Q: A tyrosine flanked by a phenylalanine and a proline stands out in one loop of this site. What protein is it in, and what is the binder?

A: The target is a putative flavodoxin-1 from Halolactibacillus, possibly one domain of it, and the binder is a nanobody. Every structure and binding outcome here is a prediction, with no measurement behind it.

Q: I have these sequences, numbered sequentially without an antibody scheme.

Target: MKACFVYTSLTGNTKAIIDMINQEMLSSGIETKVYKIKDLSYDTLTSYDYLIIGTYTFGNGVLPKEMRPLYDYFSRVNMPSLKTAIVGTGDRFYPYFCGAVDQLVEPLKQHTDLRVTMKVELYPEEKDKVKIPRLIHSLTK

Starting nanobody: EVQLVESGGGLVQAGESLRLSCAASGSTSSIIVEGWYRQPPGKQREGVAAILPRGRLHYAESVKGRFAISKANAKNTVYLQMNSLRPEDTAVYYCKVESEDGIYWGQGTQVTVSS

Backbone model:
């Protein structure tokens, strides 16, 4: 079983949660590859069983511009056997907490097997880490 | 890259006002969100006020009606007008900017409100 992680991160918060999930998947015997969104070759996604997308959100609830091509790709390409997860970081001070996650739900739910989403406030804490086994179970079951 | 310099902090008595300034320099044309955060003694940093895209203003519930955020675009300066100050407003106040290439913070300015 093979998993692709693709992420974008400004302050390291998204990278941190992605790395923690990756470490747990590796210890469960799943082969993984990790890409920054700008380095992803979309045509290779057919070789993976799982896709985990990590994104941050700007303060107005907007998807980062570097995530727009991924949004557009899954708005037009069907991969119904690709099991997907969306993981996001955000700041609850703003009115649309982790709005980038919610924006990605629409194309991923319609065009992939979207299994789970996870929203993290700022840097991952112990309360976030304890959710990782359940995320992986939801993704892989 | 954006550099931020706060000023205007100090010691005041409860009920008085202060105005904080945050001067931005560098790649200021890529700024998307400007705001103020604060860190009270012994507490985590918390959001206070922000200017969102299209000029929409957003405030923490605890400061609504007392604080006002504004911007002078010609000066690349964001202000926080703090009225009716309370001892609970005592904190280090930080300017924050979200831009296309990163999130930037100032060094902070101390505000102390005595009763």
């Amino acid at each position: 079983m093979k998993a692709c992680f693709v992420y974008t991160s400004l302050t390291g918060n998204t990278k941190a949660i992605i790395d923690m999930i990756n470490q747990e998947m590796l210890s469960s015997g799943i082969e993984t590859k990790v890409y920054k969104i700008k380095d992803l070759s979309y045509d290779t996604l057919t070789s993976y069983d799982y896709l985990i997308i990590g994104t941050y959100t700007f303060g107005n609830g907007v998807l980062p511009k570097e995530m727009r091509p991924l949004y557009d790709y899954f708005s037009r390409v069907n991969m119904p056997s690709l099991k997907t997860a969306i993981v996001g970081t955000g700041d609850r001070f703003y009115p649309y907490f982790c709005g980038a996650v919610d924006q990605l739900v629409e194309p991923l739910k319609q065009h992939t097997d979207l299994r789970v989403t996870m929203k993290v406030e700022l840097y991952p804490e112990e309360k976030d880490k304890v959710k990782i086994p359940r995320l992986i179970h939801s993704l892989t079951k | 890259e954006v550099q931020l310099v706060e000023s205007g902090g100090g010691l005041v008595q409860a009920g008085e006002s202060l105005r904080l300034s945050c001067a931005a320099s560098g790649s200021t044309s890529s700024i998307i969100v400007e705001g103020w955060y604060r860190q009270p003694p012994g507490k985590q940093r918390e959001g206070v006020a922000a200017i969102l895209p299209r000029g929409r203003l957003h405030y923490a519930e605890s400061v609504k009606g007392r604080f006002a955020i504004s911007k002078a675009n010609a000066k690349n300066t964001v202000y926080l007008q703090m009225n009716s100050l309370r001892p609970e407003d005592t904190a280090v106040y930080y300017c924050k900017v979200e831009s296309e290439d990163g999130i930037y913070w100032g060094q902070g300015t101390q505000v102390t409100v005595s009763s």

How do they meet?

A: That tyrosine, the target's Y94, lies against the nanobody's V33, L52 and E98. The nanobody's framework Y37 hydrogen-bonds to target D91 and Y94, and its CDR3 K96 forms a salt bridge with D91. Each candidate is compared with the baseline, the best design so far.

Q: What does I32T/P53N/R56P do?

A: It makes binding less likely, by the model. CDR1's I32 rests on target F58, while in CDR2, P53 meets target N60 and R56 grazes target Y96. The candidate has no reliable placement. Threonine may cover F58 poorly, but no substitution can be singled out.

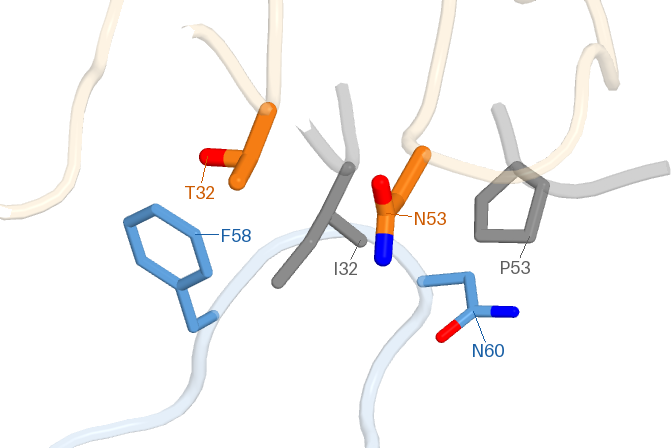
I32T and P53N near target F58 and N60, with old side chains gray, new ones orange and target residues blue. In every panel, a dashed line is a polar contact in that particular model; a bond that most other predictions lack is treated as absent in the text.

Q: And E98D, in CDR3?

A: Predicted binding becomes less likely. E98 lies against target F58 and Y94 and hydrogen-bonds to Y94 and the G59 backbone. Aspartate keeps the charge, yet the pose turns uncertain, so the shorter chain probably cannot reach those partners.

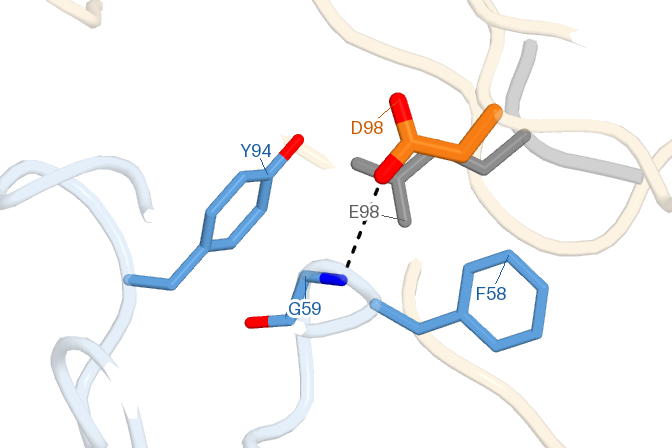
E98D with target F58, G59 and Y94.

Q: How about V33T/A50K/I103K?

A: The model rates it less likely to bind. V33 in CDR1, A50 in CDR2 and I103 in CDR3 cover target Y94, F93 and L10/T11, respectively. Polar or charged replacements plausibly suit these largely nonpolar contacts badly, and no dependable complex emerges.

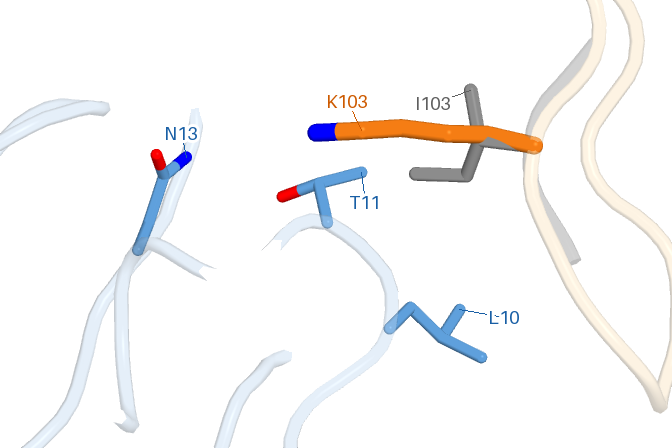
I103K laid onto the baseline pose, near target L10, T11 and N13.

Q: What about V33P alone?

A: This candidate is less likely to bind, by the model, and its position is unresolved. Proline is also nonpolar, but its ring constrains the backbone and may not reproduce valine's fit against target Y94.

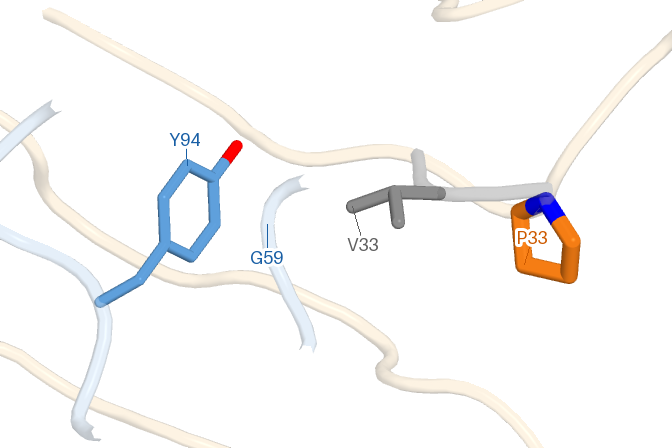
V33P laid onto the baseline pose, near target G59 and Y94.

Q: How does L52H/Y59F/G102R fare?

A: Its predicted chance of binding falls. L52 sits on target Y94 and P95, whereas CDR2's Y59 only brushes target F93, and CDR3's G102 target L10. No trustworthy pose remains. A polar ring may replace leucine poorly, though the other substitutions could contribute.

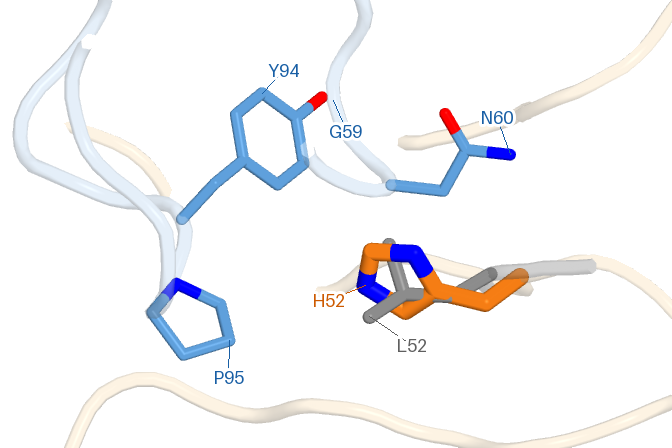
L52H with target G59, N60, Y94 and P95.

Q: And L52V/H58S/E100P?

A: Binding is less likely, by the model, with no clear docking. Valine shortens the side chain covering target Y94 and P95. Serine removes CDR2's H58 ring, which contacts target F93 and P95 and hydrogen-bonds to the F93 backbone. Proline cannot keep the salt bridge from CDR3's E100 to target K65. Their effects are not separable here.

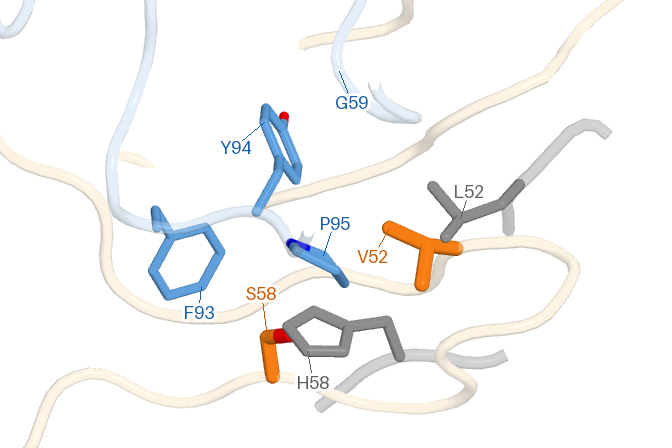
L52V and H58S with target G59, F93, Y94 and P95.

Q: What happens with P53D?

A: The model finds it far more likely to bind, and it becomes the baseline. D53 rests against target N60 as proline does, and the nanobody's V33 and L52 now reach N60 too, although E98 loses its packing against Y94. Aspartate may suit N60's polar amide, or removing proline may let CDR2 settle closer. No hydrogen bond from D53 is predicted.

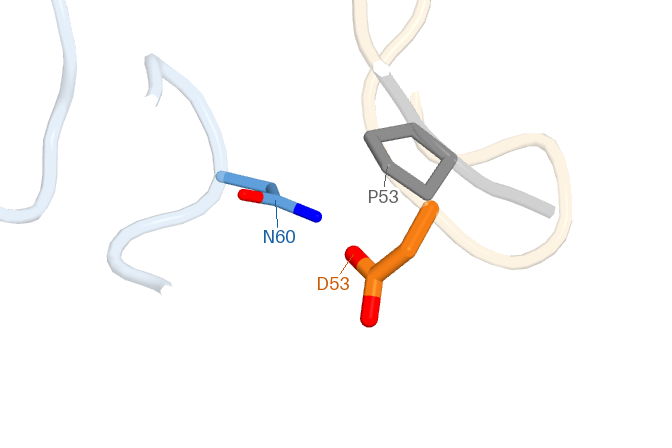
P53D with target N60.

Q: With D53 carried forward, what does Y59F/S99I/I103S do?

A: Binding becomes much less likely, by the model. Y59 skims target F93, CDR3's S99 skims L10 and F58, and I103 leans on T11. The candidate finds no convincing placement. Added bulk at 99 or lost hydrophobic surface at 103 could be responsible.

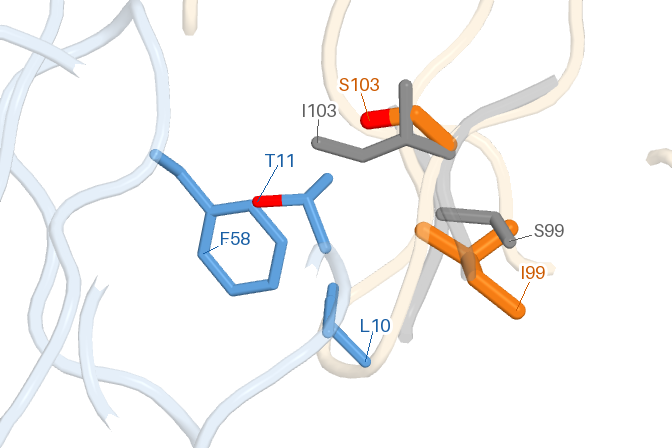
I103S and S99I laid onto the baseline pose, near target L10, T11 and F58.

Q: And S99N by itself?

A: It is predicted to be less likely to bind. Asparagine keeps serine's faint contact with target F58 but not with L10, and the nanobody's L52 comes away from N60. The larger side chain may nudge the whole binder.

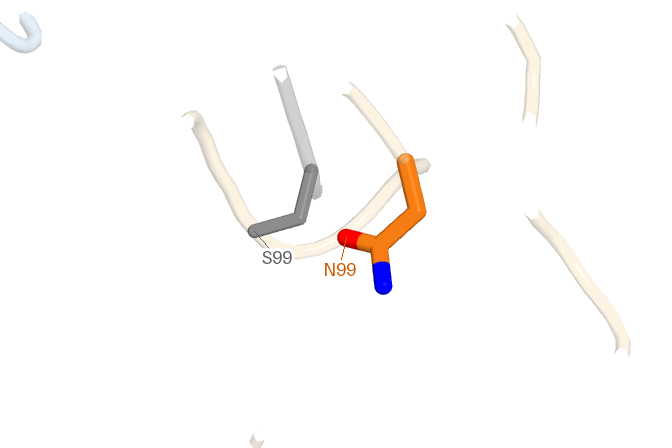
S99N, with no target residue close enough to draw.

Q: What about V33P/D53L/I103R?

A: The modelled likelihood of binding drops sharply, and the pose is unreliable. V33 now touches target G59, N60 and Y94, and proline there is already unfavorable alone in the starting design. Leucine also puts a nonpolar group by N60, and arginine a charge by T11, with unknown individual effects.

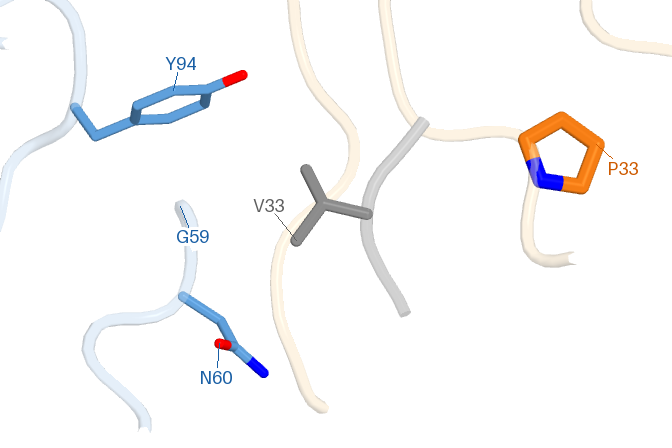
V33P laid onto the baseline pose, near target G59, N60 and Y94.

Q: How does V33L compare?

A: It is far less likely to bind, by the model. Leucine stays hydrophobic, yet no credible complex forms. The space among target G59, N60 and Y94 seems to need valine's compact shape.

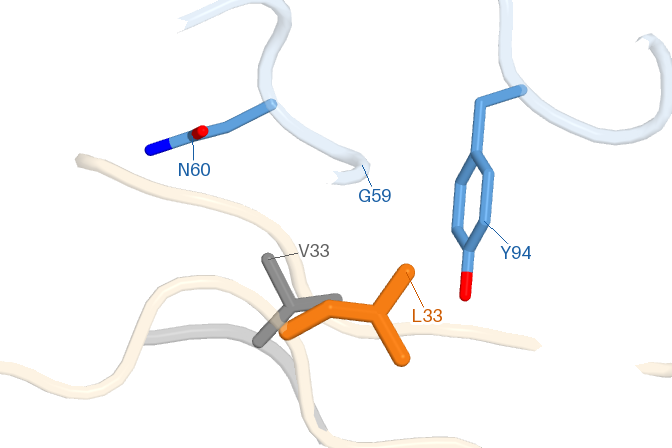
V33L laid onto the baseline pose, near target G59, N60 and Y94.

Q: And G102I?

A: The model makes binding much less likely and cannot place the nanobody with confidence. Glycine's slight contact with target L10 explains little. CDR3 may need a backbone turn here that glycine makes easily, or lack room for a side chain.

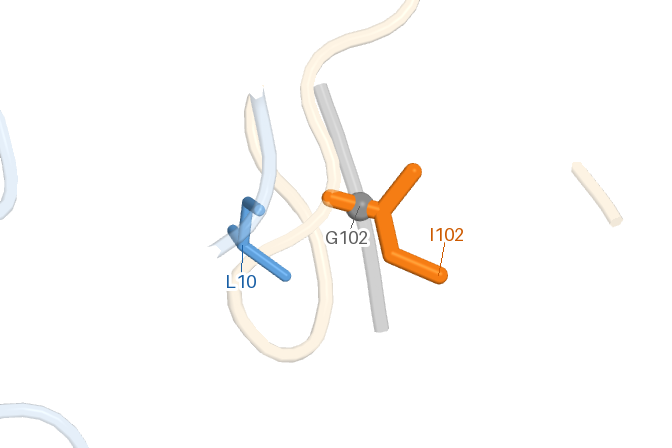
G102I laid onto the baseline pose, near target L10.

Q: What comes of L52F/E98G/G102P?

A: Its chance of binding is far lower, by the model, with no settled pose. Phenylalanine could crowd L52's place against target N60, Y94 and P95. Glycine strips away E98's side chain beside F58 and G59, and proline stiffens the loop near L10. Any of these might matter.

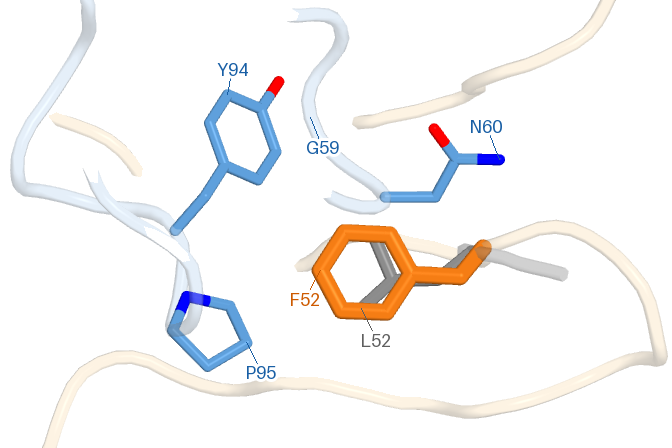
L52F laid onto the baseline pose, near target G59, N60, Y94 and P95.

Q: What does G102K do?

A: It leaves the nanobody far less likely to bind, by the model. The pose changes, and lysine makes no lasting target contact where glycine grazes L10. Since hydrophobic and charged replacements both fare badly, glycine's size or flexibility is probably what counts.

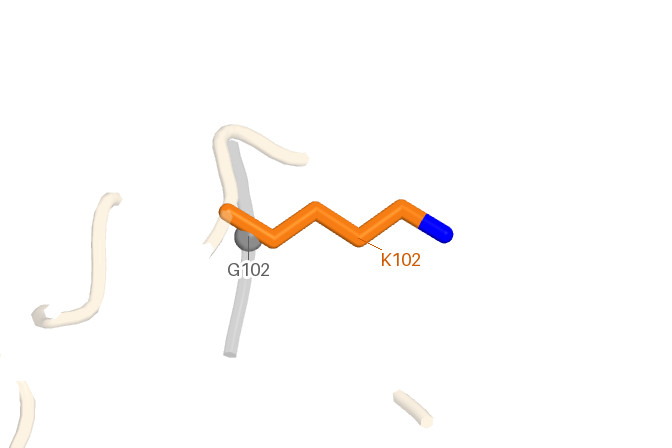
G102K with the old binder laid onto the new pose and no target residue close enough to draw.

Q: And H58E?

A: Predicted binding is much less likely, and the docking becomes uncertain. Histidine lays a ring against target F93 and P95 and can donate a hydrogen bond to the F93 backbone. Charged glutamate offers neither ring nor donor, which may explain the drop.

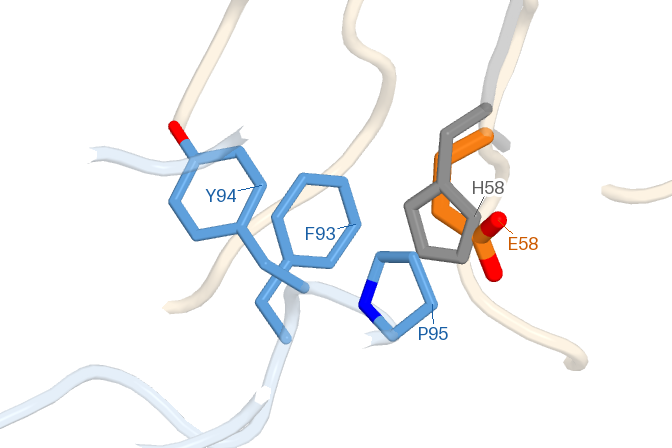
H58E with target F93, Y94 and P95.

Q: How does R54E/E100P/D101T fare?

A: This one is more likely to bind, by the model, and becomes the baseline. CDR2's position 54 has no stable target contact either way. P100 gives up the K65 salt bridge and lightly touches target L10 and F58, while CDR3's T101 brushes L10 as aspartate does. E98 regains its packing against Y94. Proline may steady CDR3, but no single substitution earns the credit.

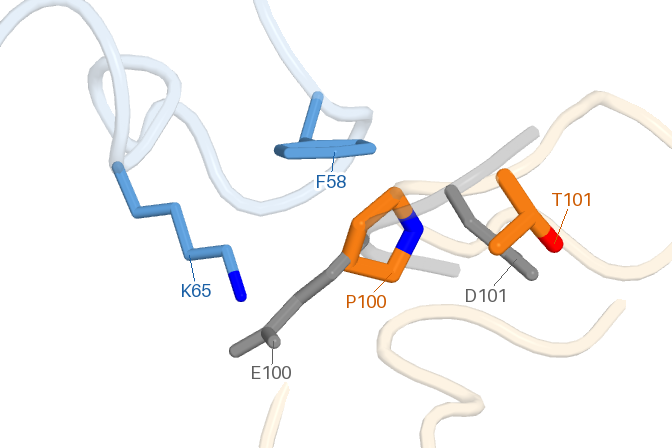
E100P and D101T with target F58 and K65.

Q: On that baseline, what about I103V?

A: It is about as likely to bind, by the model, so I103 stays. Valine keeps target T11 but loses L10, and E98's packing against Y94 goes too. A smaller branched hydrophobe apparently suffices at this spot.

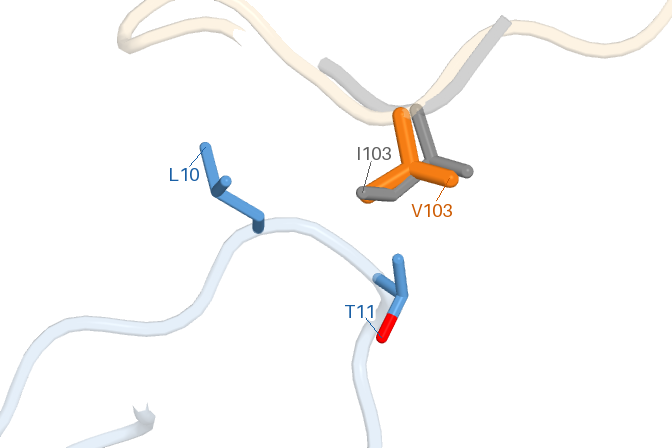
I103V with target L10 and T11.

Q: And S99A?

A: The predicted likelihood of binding is essentially unchanged, and S99 stays. Alanine grazes target L10 and F58 just as serine does. Together with S99N, this suggests that smallness matters more than the hydroxyl.

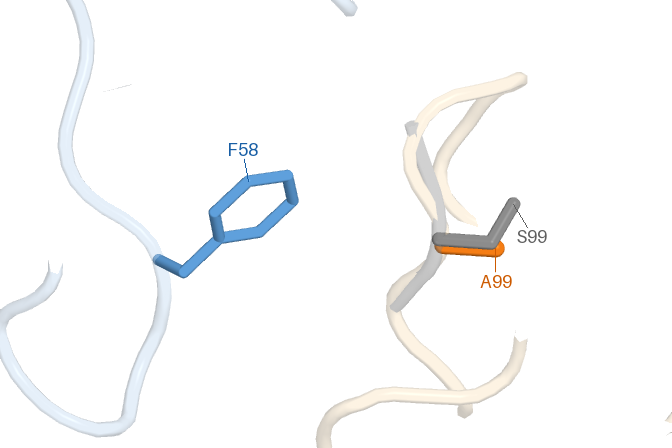
S99A with target F58.

Q: Which design is best overall?

A: The one carrying P53D/R54E/E100P/D101T. By the model it is far more likely to bind than the start, though confidence in its interface is moderate.

Final nanobody: EVQLVESGGGLVQAGESLRLSCAASGSTSSIIVEGWYRQPPGKQREGVAAILDEGRLHYAESVKGRFAISKANAKNTVYLQMNSLRPEDTAVYYCKVESPTGIYWGQGTQVTVSS

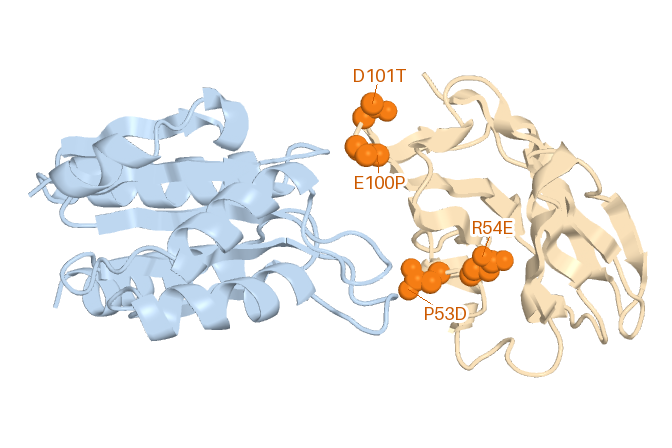
The final complex, with the target pale blue, the nanobody pale orange and side chains that differ from the start as orange spheres.

Q: What does this target want from a binder?

A: The predictions favor close-fitting nonpolar cover for its loops: the binder's I32 on F58, A50 on F93, V33 and L52 on Y94 and N60, and isoleucine or valine at 103 by T11. R56 adds contact with Y96. Of these, only 33 and 103 are tested singly.

For polar contacts, they favor the binder's D53 beside N60, H58 at the F93 backbone, and a full-length E98 reaching G59 and Y94. Its Y37 and K96 engage target D91 and are never varied, while the salt bridge to target K65 appears dispensable.

They also favor keeping the binder's 99 small and its 102 glycine, and avoiding proline or leucine at 33, glutamate at 58 and aspartate at 98.